Shaping a minibinder against PAI 1 from Streptococcus

The target is protease synthase and sporulation negative regulatory protein PAI 1 from Streptococcus, possibly a single domain of it. Its binding site consists largely of beta strands, bordered by loops and a stretch of helix.

Target sequence: MIRKVEKADVGVLSKIAKQTFRETFAHDNTEEQLQEYFEEAYSLKTLLTELENPESETYFIMHEEYIAGFLKVNWGSAQTERELEDAFEIQRLYVLQKFQDA

Starting minibinder, 85 residues: MRVRFYLILKNGNLAGASAIAGSREEFEKVLEKIVKAVLLINSGKFGKSKEGIIRALKNAGLYNVKIQPKEELDNVKIYEIEIID

The predicted pose of the binder on its target:
């Protein structure tokens, strides 16, 4: 069901992350806005930095043999909300639209 | 179990999800079930109503949950789901 993303997978992760975001938000954003966000959040450099963080893990969501989406788990100092000091946060959980309405 | 799970819907479709668990142990117990539930919700198999979300959660093995609307702005709905199992 899930598989840990490794550094060698970062190109695939970037593509999946951009596609899921575009599918959800393209109606509300210009192409320029989308590219600005992708450069900030889903560039190879940004994603590699996140994968190197020892207090964060990223997983592909697998449907059979296909990558259906991804999720990112944060704890400790990597948490974005810091609501609980020892909490585990799923920051991003996104699934590709081709697995919708199946 | 102390897992709080958020579903974000845009125009009735899954836009994303997030969760907070009180420990890694609690998180690991439910992670696969949350992922299964999200995939079921995204598929539309159980519809996209609150009742459909509940059915998808049960099908994924999350039988004892509390679900309530948390936010609703224009075309975005957020459901807060407390996993009691």
């Amino acid at each position: 069901m899930i598989r840990k993303v490794e550094k060698a997978d970062v190109g695939v992760l970037s593509k999946i992350a951009k596609q899921t975001f575009r599918e959800t938000f393209a109606h509300d954003n210009t192409e320029e806005q989308l590219q600005e966000y992708f450069e900030e959040a889903y560039s190879l450099k940004t994603l590699l930095t996140e994968l190197e963080n020892p207090e964060s893990e990223t997983y592909f969501i697998m449907h059979e043999e296909y990558i259906a989406g991804f999720l990112k788990v944060n704890w400790g100092s990597a948490q974005t909300e810091r609501e609980l000091e020892d909490a585990f946060e799923i920051q991003r959980l996104y699934v590709l639209q081709k697995f919708q309405d199946a | 179990m102390r897992v709080r799970f958020y579903l974000i819907l845009k125009n009735g479709n899954l836009a994303g999800a997030s969760a907070i668990a009180g420990s890694r142990e609690e998180f690991e117990k439910v992670l696969e079930k949350i992922v299964k539930a999200v995939l079921l919700i995204n598929s539309g198999k159980f519809g996209k109503s609150k009742e459909g979300i509940i059915r998808a959660l049960k099908n994924a093995g999350l039988y004892n949950v509390k679900i309530q609307p948390k936010e609703e702005l224009d075309n975005v709905k957020i459901y807060e789901i407390e996993i009691i199992d």

All structures and binding outcomes here are computed predictions rather than laboratory measurements.

At the start, Ala17, Ala19 and Ala21 in the binder's second strand form backbone hydrogen bonds with target Leu93, Ile90 and Phe88. The binder's first helix covers a hydrophobic surface that includes target Ile2, Ile61 and Val95. Each candidate is made from, and compared with, the baseline, meaning the best design so far.

The first replacement, F46V, has no appreciable effect on predicted binding. Neither side chain makes a lasting contact with the target from this loop position, and the starting design remains the baseline.

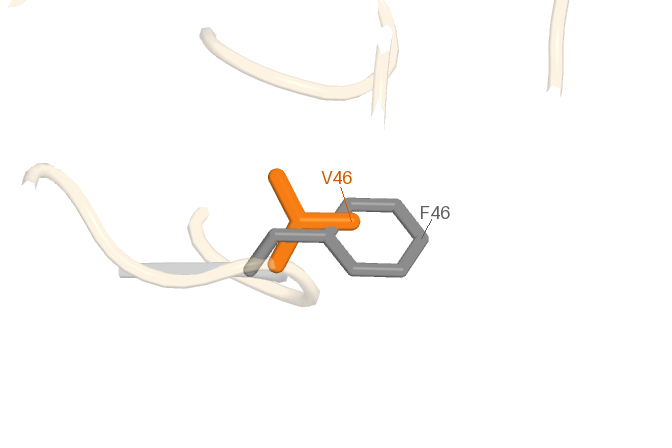
F46V, with the old side chain in gray and the new in orange; target residues, blue in close-ups, are too distant to appear. Each close-up shows one of several predicted models, with close polar atoms joined by dashes; the text follows the consensus of the predictions, so the two can differ.

The binder with L39M should bind about as avidly as the baseline. In the first helix, methionine keeps leucine's contacts with target Ile61 and Val95 and also reaches His63 and Ala68. The added reach brings no evident benefit, so leucine stays.

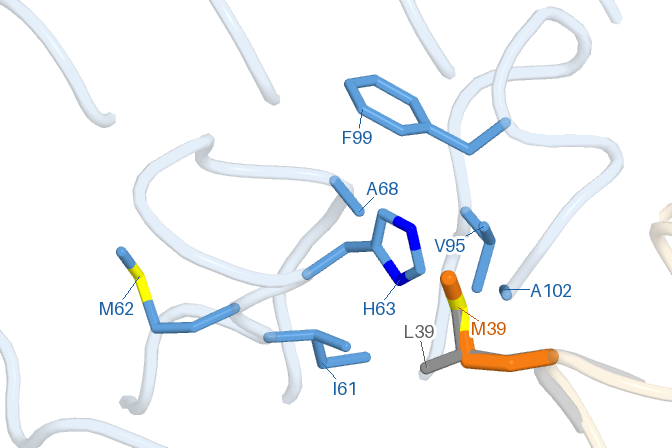
L39M among target Ile61, His63, Ala68 and Val95.

If the binder takes on E32Y, V35Y and S43Y, its engagement with the target will likely be preserved. The three helix tyrosines hydrogen-bond to the target backbone at Ile2, Met1 and Val95, respectively. However, the binder shifts, losing its salt bridges to target Glu83 and Asp28 while gaining one to Glu81. Gains and losses may cancel, and the candidate is set aside.

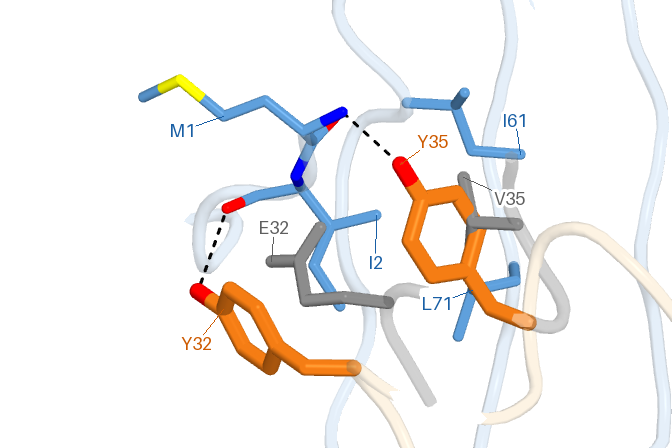
V35Y and E32Y near target Met1, Ile2, Ile61 and Leu71.

Following N13L, the modelled complex is about equally stable. Asparagine at this second-strand position has no consistent partner, and leucine only grazes target Gln97 and Gln100. The baseline stands.

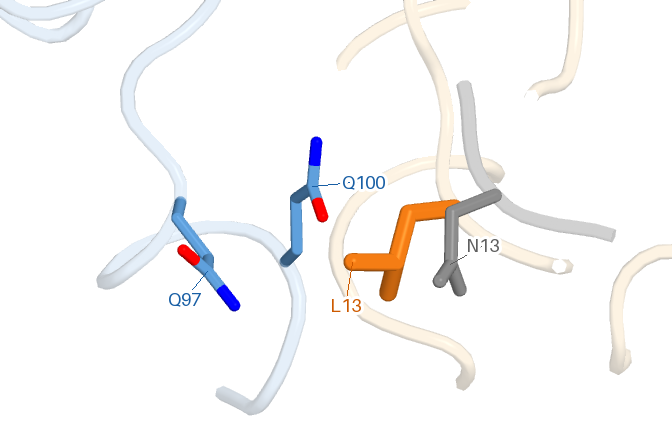
N13L beside target Gln97 and Gln100.

L39H is predicted to weaken binding. Leucine rests against target Ile61 and Val95, whereas the histidine candidate cannot be placed reliably, so its contacts are unknown. Since methionine is tolerated, a reasonable inference is that this hydrophobic patch disfavors a polar ring. Leucine is retained.

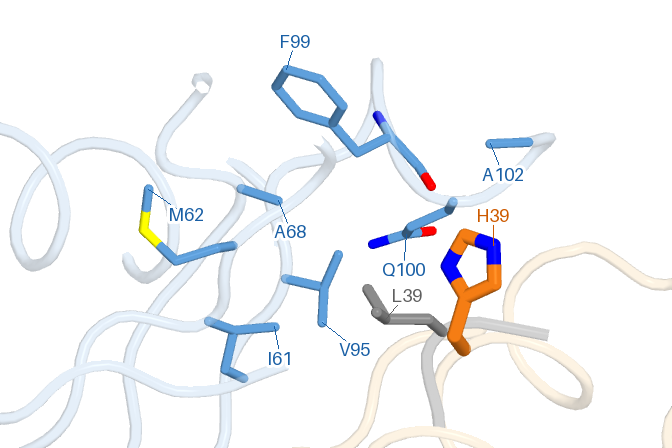
L39H with target Ile61, Ala68 and Val95.

With K10R, the binder should hold the target about as avidly as the baseline. Arginine in the first strand keeps the salt bridge to target Asp28 and exchanges a hydrogen bond to the Thr24 backbone for packing against Phe25. The two positive residues appear interchangeable, and lysine stays.

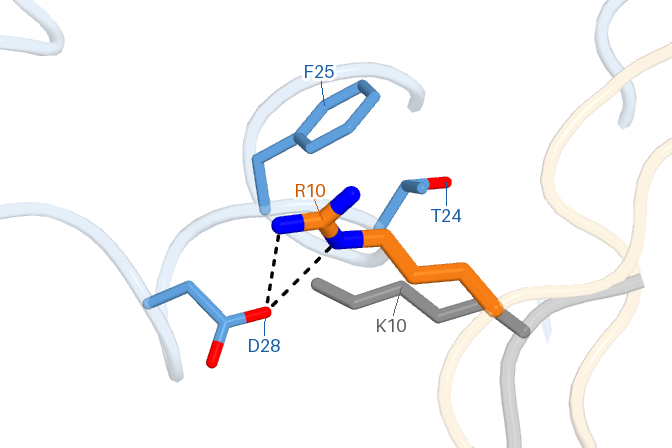
K10R beside target Thr24, Phe25 and Asp28.

If the binder takes on N42A, its engagement will likely be enhanced. Asparagine in the first helix touches target Val95 and hydrogen-bonds to the Leu96 backbone. Alanine instead lies against target Gln100 and makes a backbone hydrogen bond with Asp101. Binder Asn13 and Leu14 also gain hydrogen bonds to target Gln97 and Gln100, suggesting that the smaller residue lets this target loop settle closer. This candidate becomes the baseline.

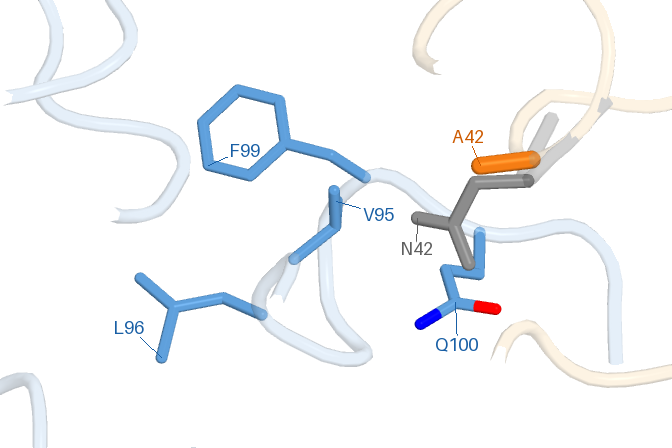
N42A near target Val95, Leu96, Phe99 and Gln100.

Following A15V, A21P and G22T, the predicted complex is far less stable. Binder Val15 gains packing against target Thr24, and Thr22, like the glycine before it, only brushes target Asp86. Binder Pro21 touches target Phe88 but loses the backbone bond to it, and the neighboring bond from binder Ala19 to target Ile90 also disappears. Proline has no amide hydrogen and plausibly disrupts the strand pairing, although its effect is not isolated. None of the three is kept.

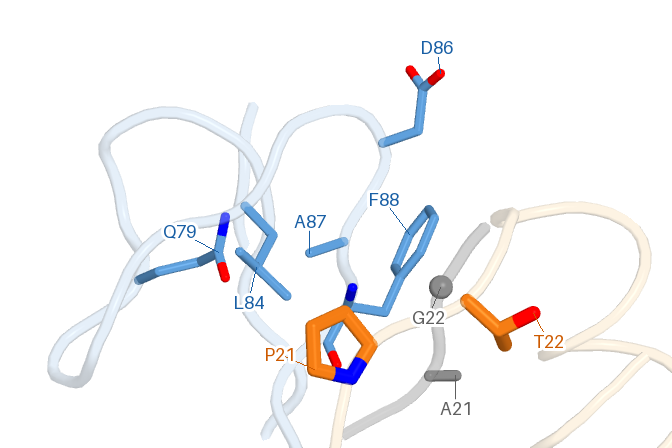
A21P and G22T near target Leu84, Asp86, Ala87 and Phe88.

Together, A19N, A21I and G22H weaken predicted binding. The strand's backbone bonds survive, but binder Asn19 lacks alanine's packing against target Ile90. Binder Ile21 adds a contact with target Leu84, while the histidine in the adjoining loop only skims the surface. Losing a nonpolar contact or crowding the strand could be responsible, and the baseline is unchanged.

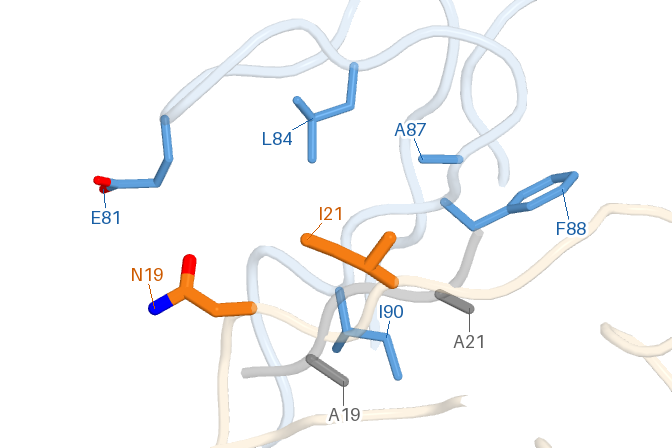
A21I and A19N near target Leu84, Phe88 and Ile90.

The binder with F27A should bind more avidly than the baseline. Phenylalanine in the first helix touches target Val73, Phe88 and Ile90, while alanine reaches only Phe88. Other contacts rearrange: a few are lost, but binder Ile20 now meets target Ala87, and binder Arg24 meets target Trp75. The bulky ring may have kept its neighbors from seating well. F27A joins N42A in the baseline.

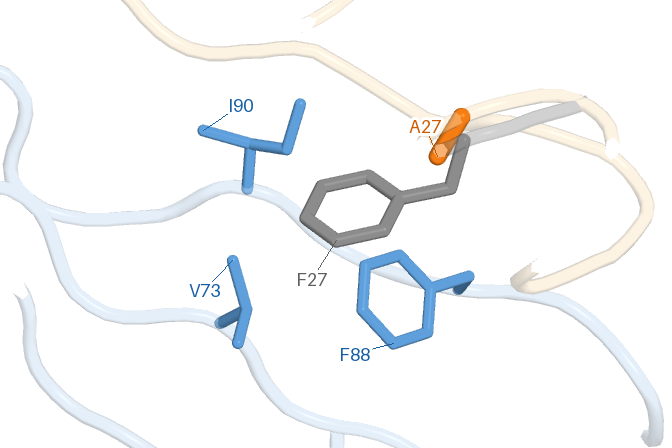
F27A facing target Val73, Phe88 and Ile90.

If the binder acquires K10L, A17M and A27S, its engagement will likely be impaired. Leucine touches target Phe25 but gives up lysine's bonds to Asp28 and Thr24. Methionine lies against target Leu93 without the former backbone bond, and serine keeps the contact with target Phe88. The lost polar bonds are plausible causes, though no single replacement can be blamed, and all are dropped.

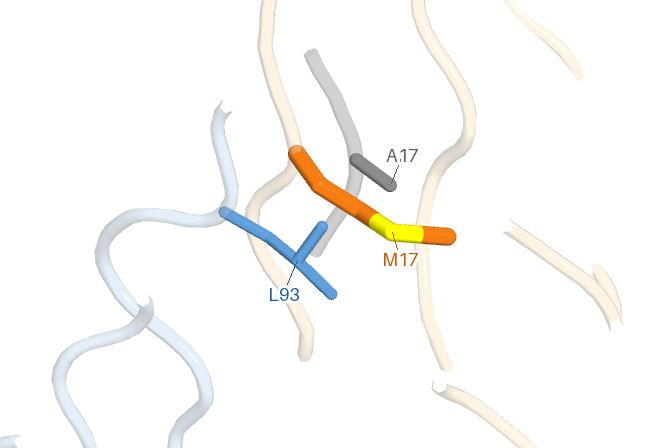
A17M beside target Leu93.

After Q68R, the computed complex is about as stable as before. Neither residue engages the target steadily from this position in the third strand, and glutamine stays.

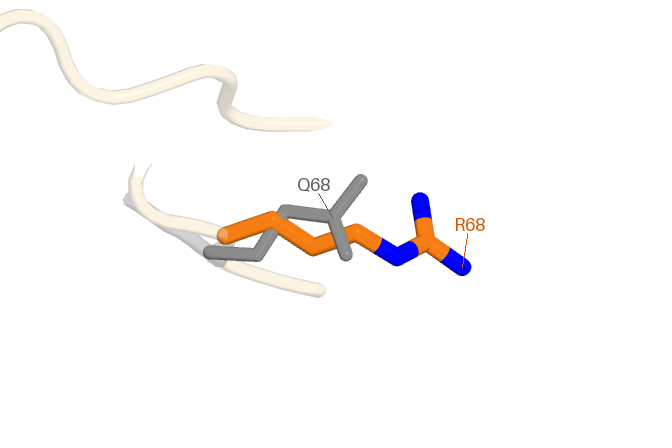
Q68R, with no target residue near enough to draw.

R4K leaves predicted binding essentially unchanged. Arginine in the first strand forms a salt bridge with target Glu83 that lysine does not maintain, so this bridge seems to contribute little. The baseline keeps arginine.

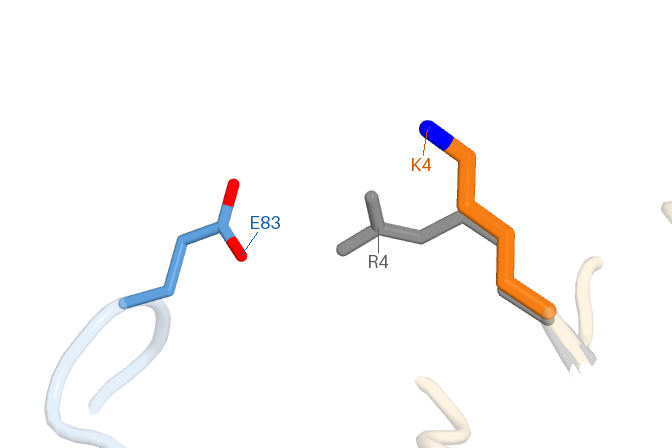
R4K beside target Glu83.

The binder with A21D should bind less avidly than the baseline. Aspartate puts a negative charge near target Asp86, and the backbone bond to Phe88 is lost. The binder shifts and also loses hydrogen bonds to target Leu93, Thr24 and Gln100. Charge repulsion probably unsettles the paired strand, so alanine stays.

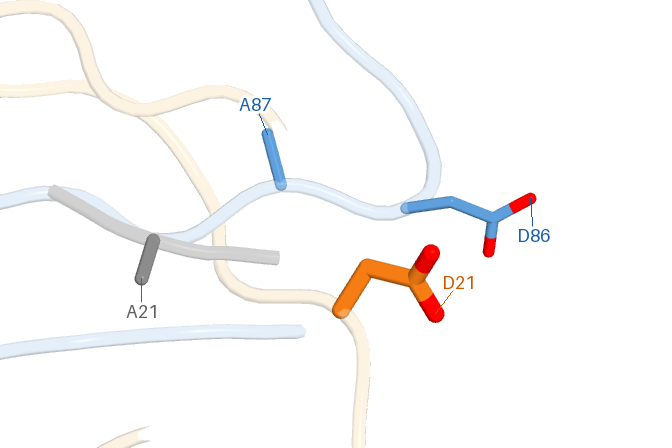
A21D near target Asp86 and Ala87, with the old binder laid onto the new pose.

If the binder takes on L31P, its engagement will likely be severely impaired. Leucine spans target Ile2 and Ile90, whereas proline touches only Phe88, and binder Arg24 loses its contacts with target Glu57 and Phe88. Proline probably distorts the first helix as well as removing a hydrophobic anchor. The replacement is discarded.

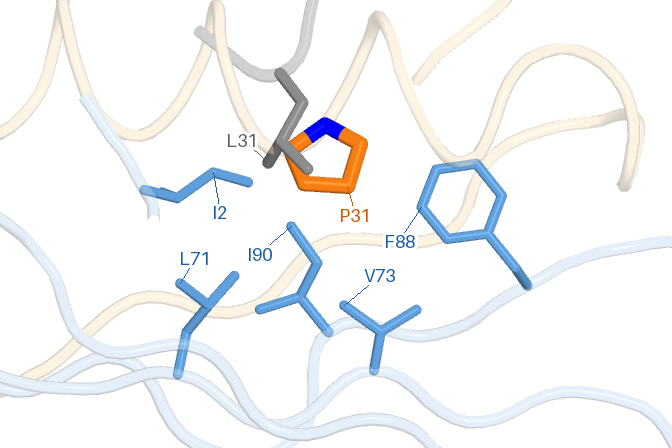
L31P among target Ile2, Leu71, Val73, Phe88 and Ile90.

Following L14N, R24K and L39V, the modelled complex is much less stable. Asparagine in the second strand trades packing against target Val95 for a hydrogen bond to the Leu93 backbone. Lysine still lies against target Trp75 and Phe88 but loses the Glu57 salt bridge. The shorter valine loses target Val95 and scarcely reaches Ile61. Any of these losses could matter, and the baseline stands.

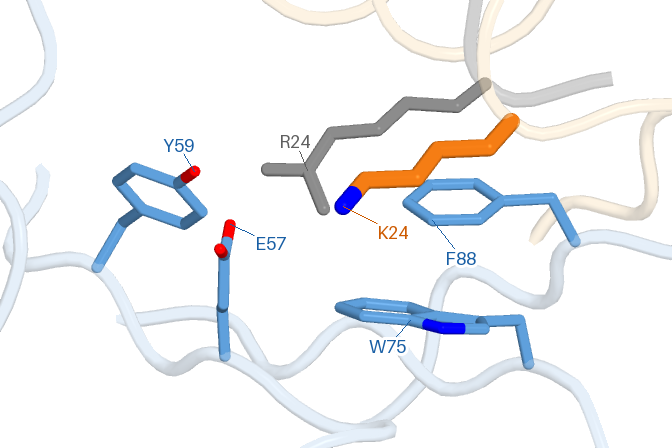
R24K near target Glu57, Tyr59, Trp75 and Phe88.

R24Y, V35F and A42L together are predicted to weaken binding greatly. In the baseline, the arginine pairs with target Glu57, the valine touches Ile2 and Ile61, and the alanine sits against Gln100. The candidate has no dependable placement, so new contacts cannot explain the result. Lost charge and added bulk along the helix are both possible causes, and it is set aside.

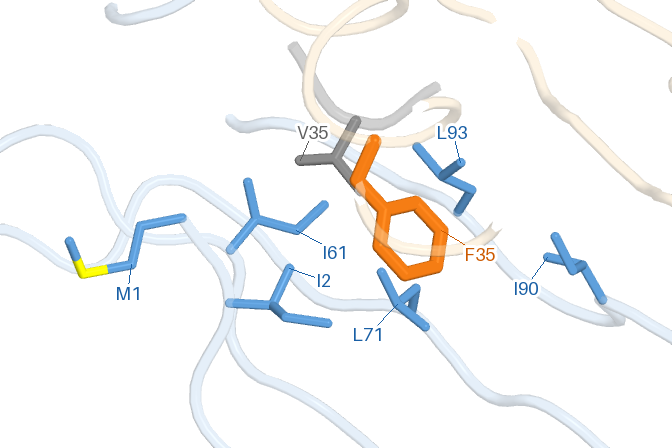
V35F near target Met1, Ile2, Ile61 and Leu93.

The binder with A17G, G22P and E32L should bind more avidly than the baseline. Glycine keeps the backbone bond to target Leu93 while giving up side-chain packing. Proline makes only glancing contact with target Leu84, Asp86 and Ala87, but may stiffen the binder's loop. Leucine exchanges glutamate's contacts with target Met1 for nonpolar packing against Ile2. Their separate contributions are unknown, and all three are kept.

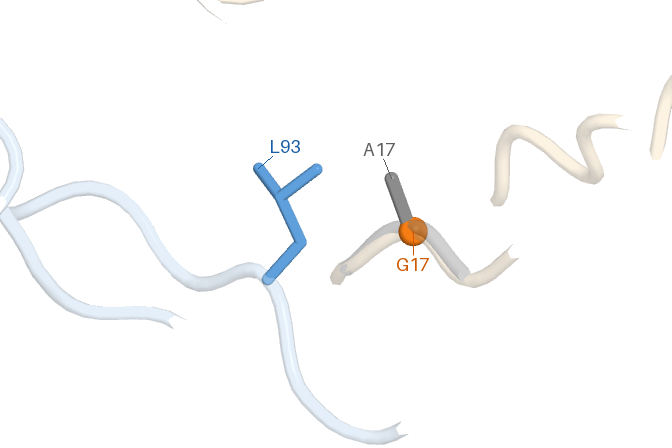
A17G beside target Leu93.

This candidate is the best overall. It carries A17G, G22P, F27A, E32L and N42A, has a confidently modelled interface, and is predicted to bind far better than the starting design.

Final sequence: MRVRFYLILKNGNLAGGSAIAPSREEAEKVLLKIVKAVLLIASGKFGKSKEGIIRALKNAGLYNVKIQPKEELDNVKIYEIEIID

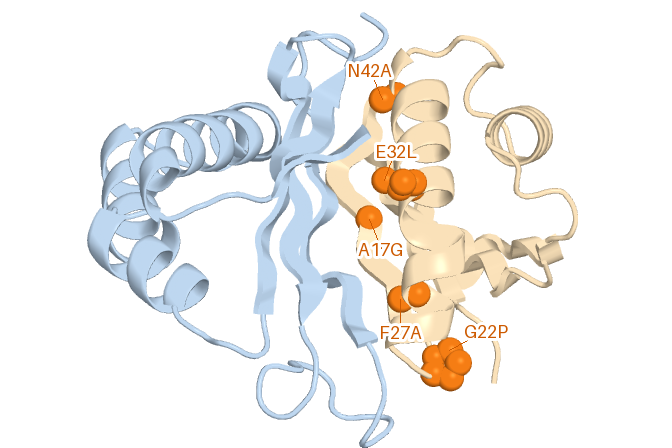
The final complex, with the target in pale blue, the binder in pale orange and side chains that differ from the start as orange spheres.

Against this target, the predictions favor a binder strand whose positions 17, 19 and 21 pair with the backbone of target Leu93, Ile90 and Phe88, with glycine or alanine at 17 and alanine at the other two. Beside it, they favor aliphatic side chains at binder positions 14, 31, 32, 35, 38 and 39, covering target Ile2, Ile61, Ile90, Leu93 and Val95. At binder positions 27 and 42, alanine does better than the larger original residues. The best design also keeps a positive residue at 10 for target Asp28 and arginine at 24 for target Glu57, although those salt bridges are never lost in isolation.

The predictions disfavor proline at helix position 31, and probably at strand position 21, although it is accommodated in the loop at 22. They also argue against negative charge at 21 and histidine at 39, and show no gain from the replacements tried at peripheral positions 4, 13, 46 and 68.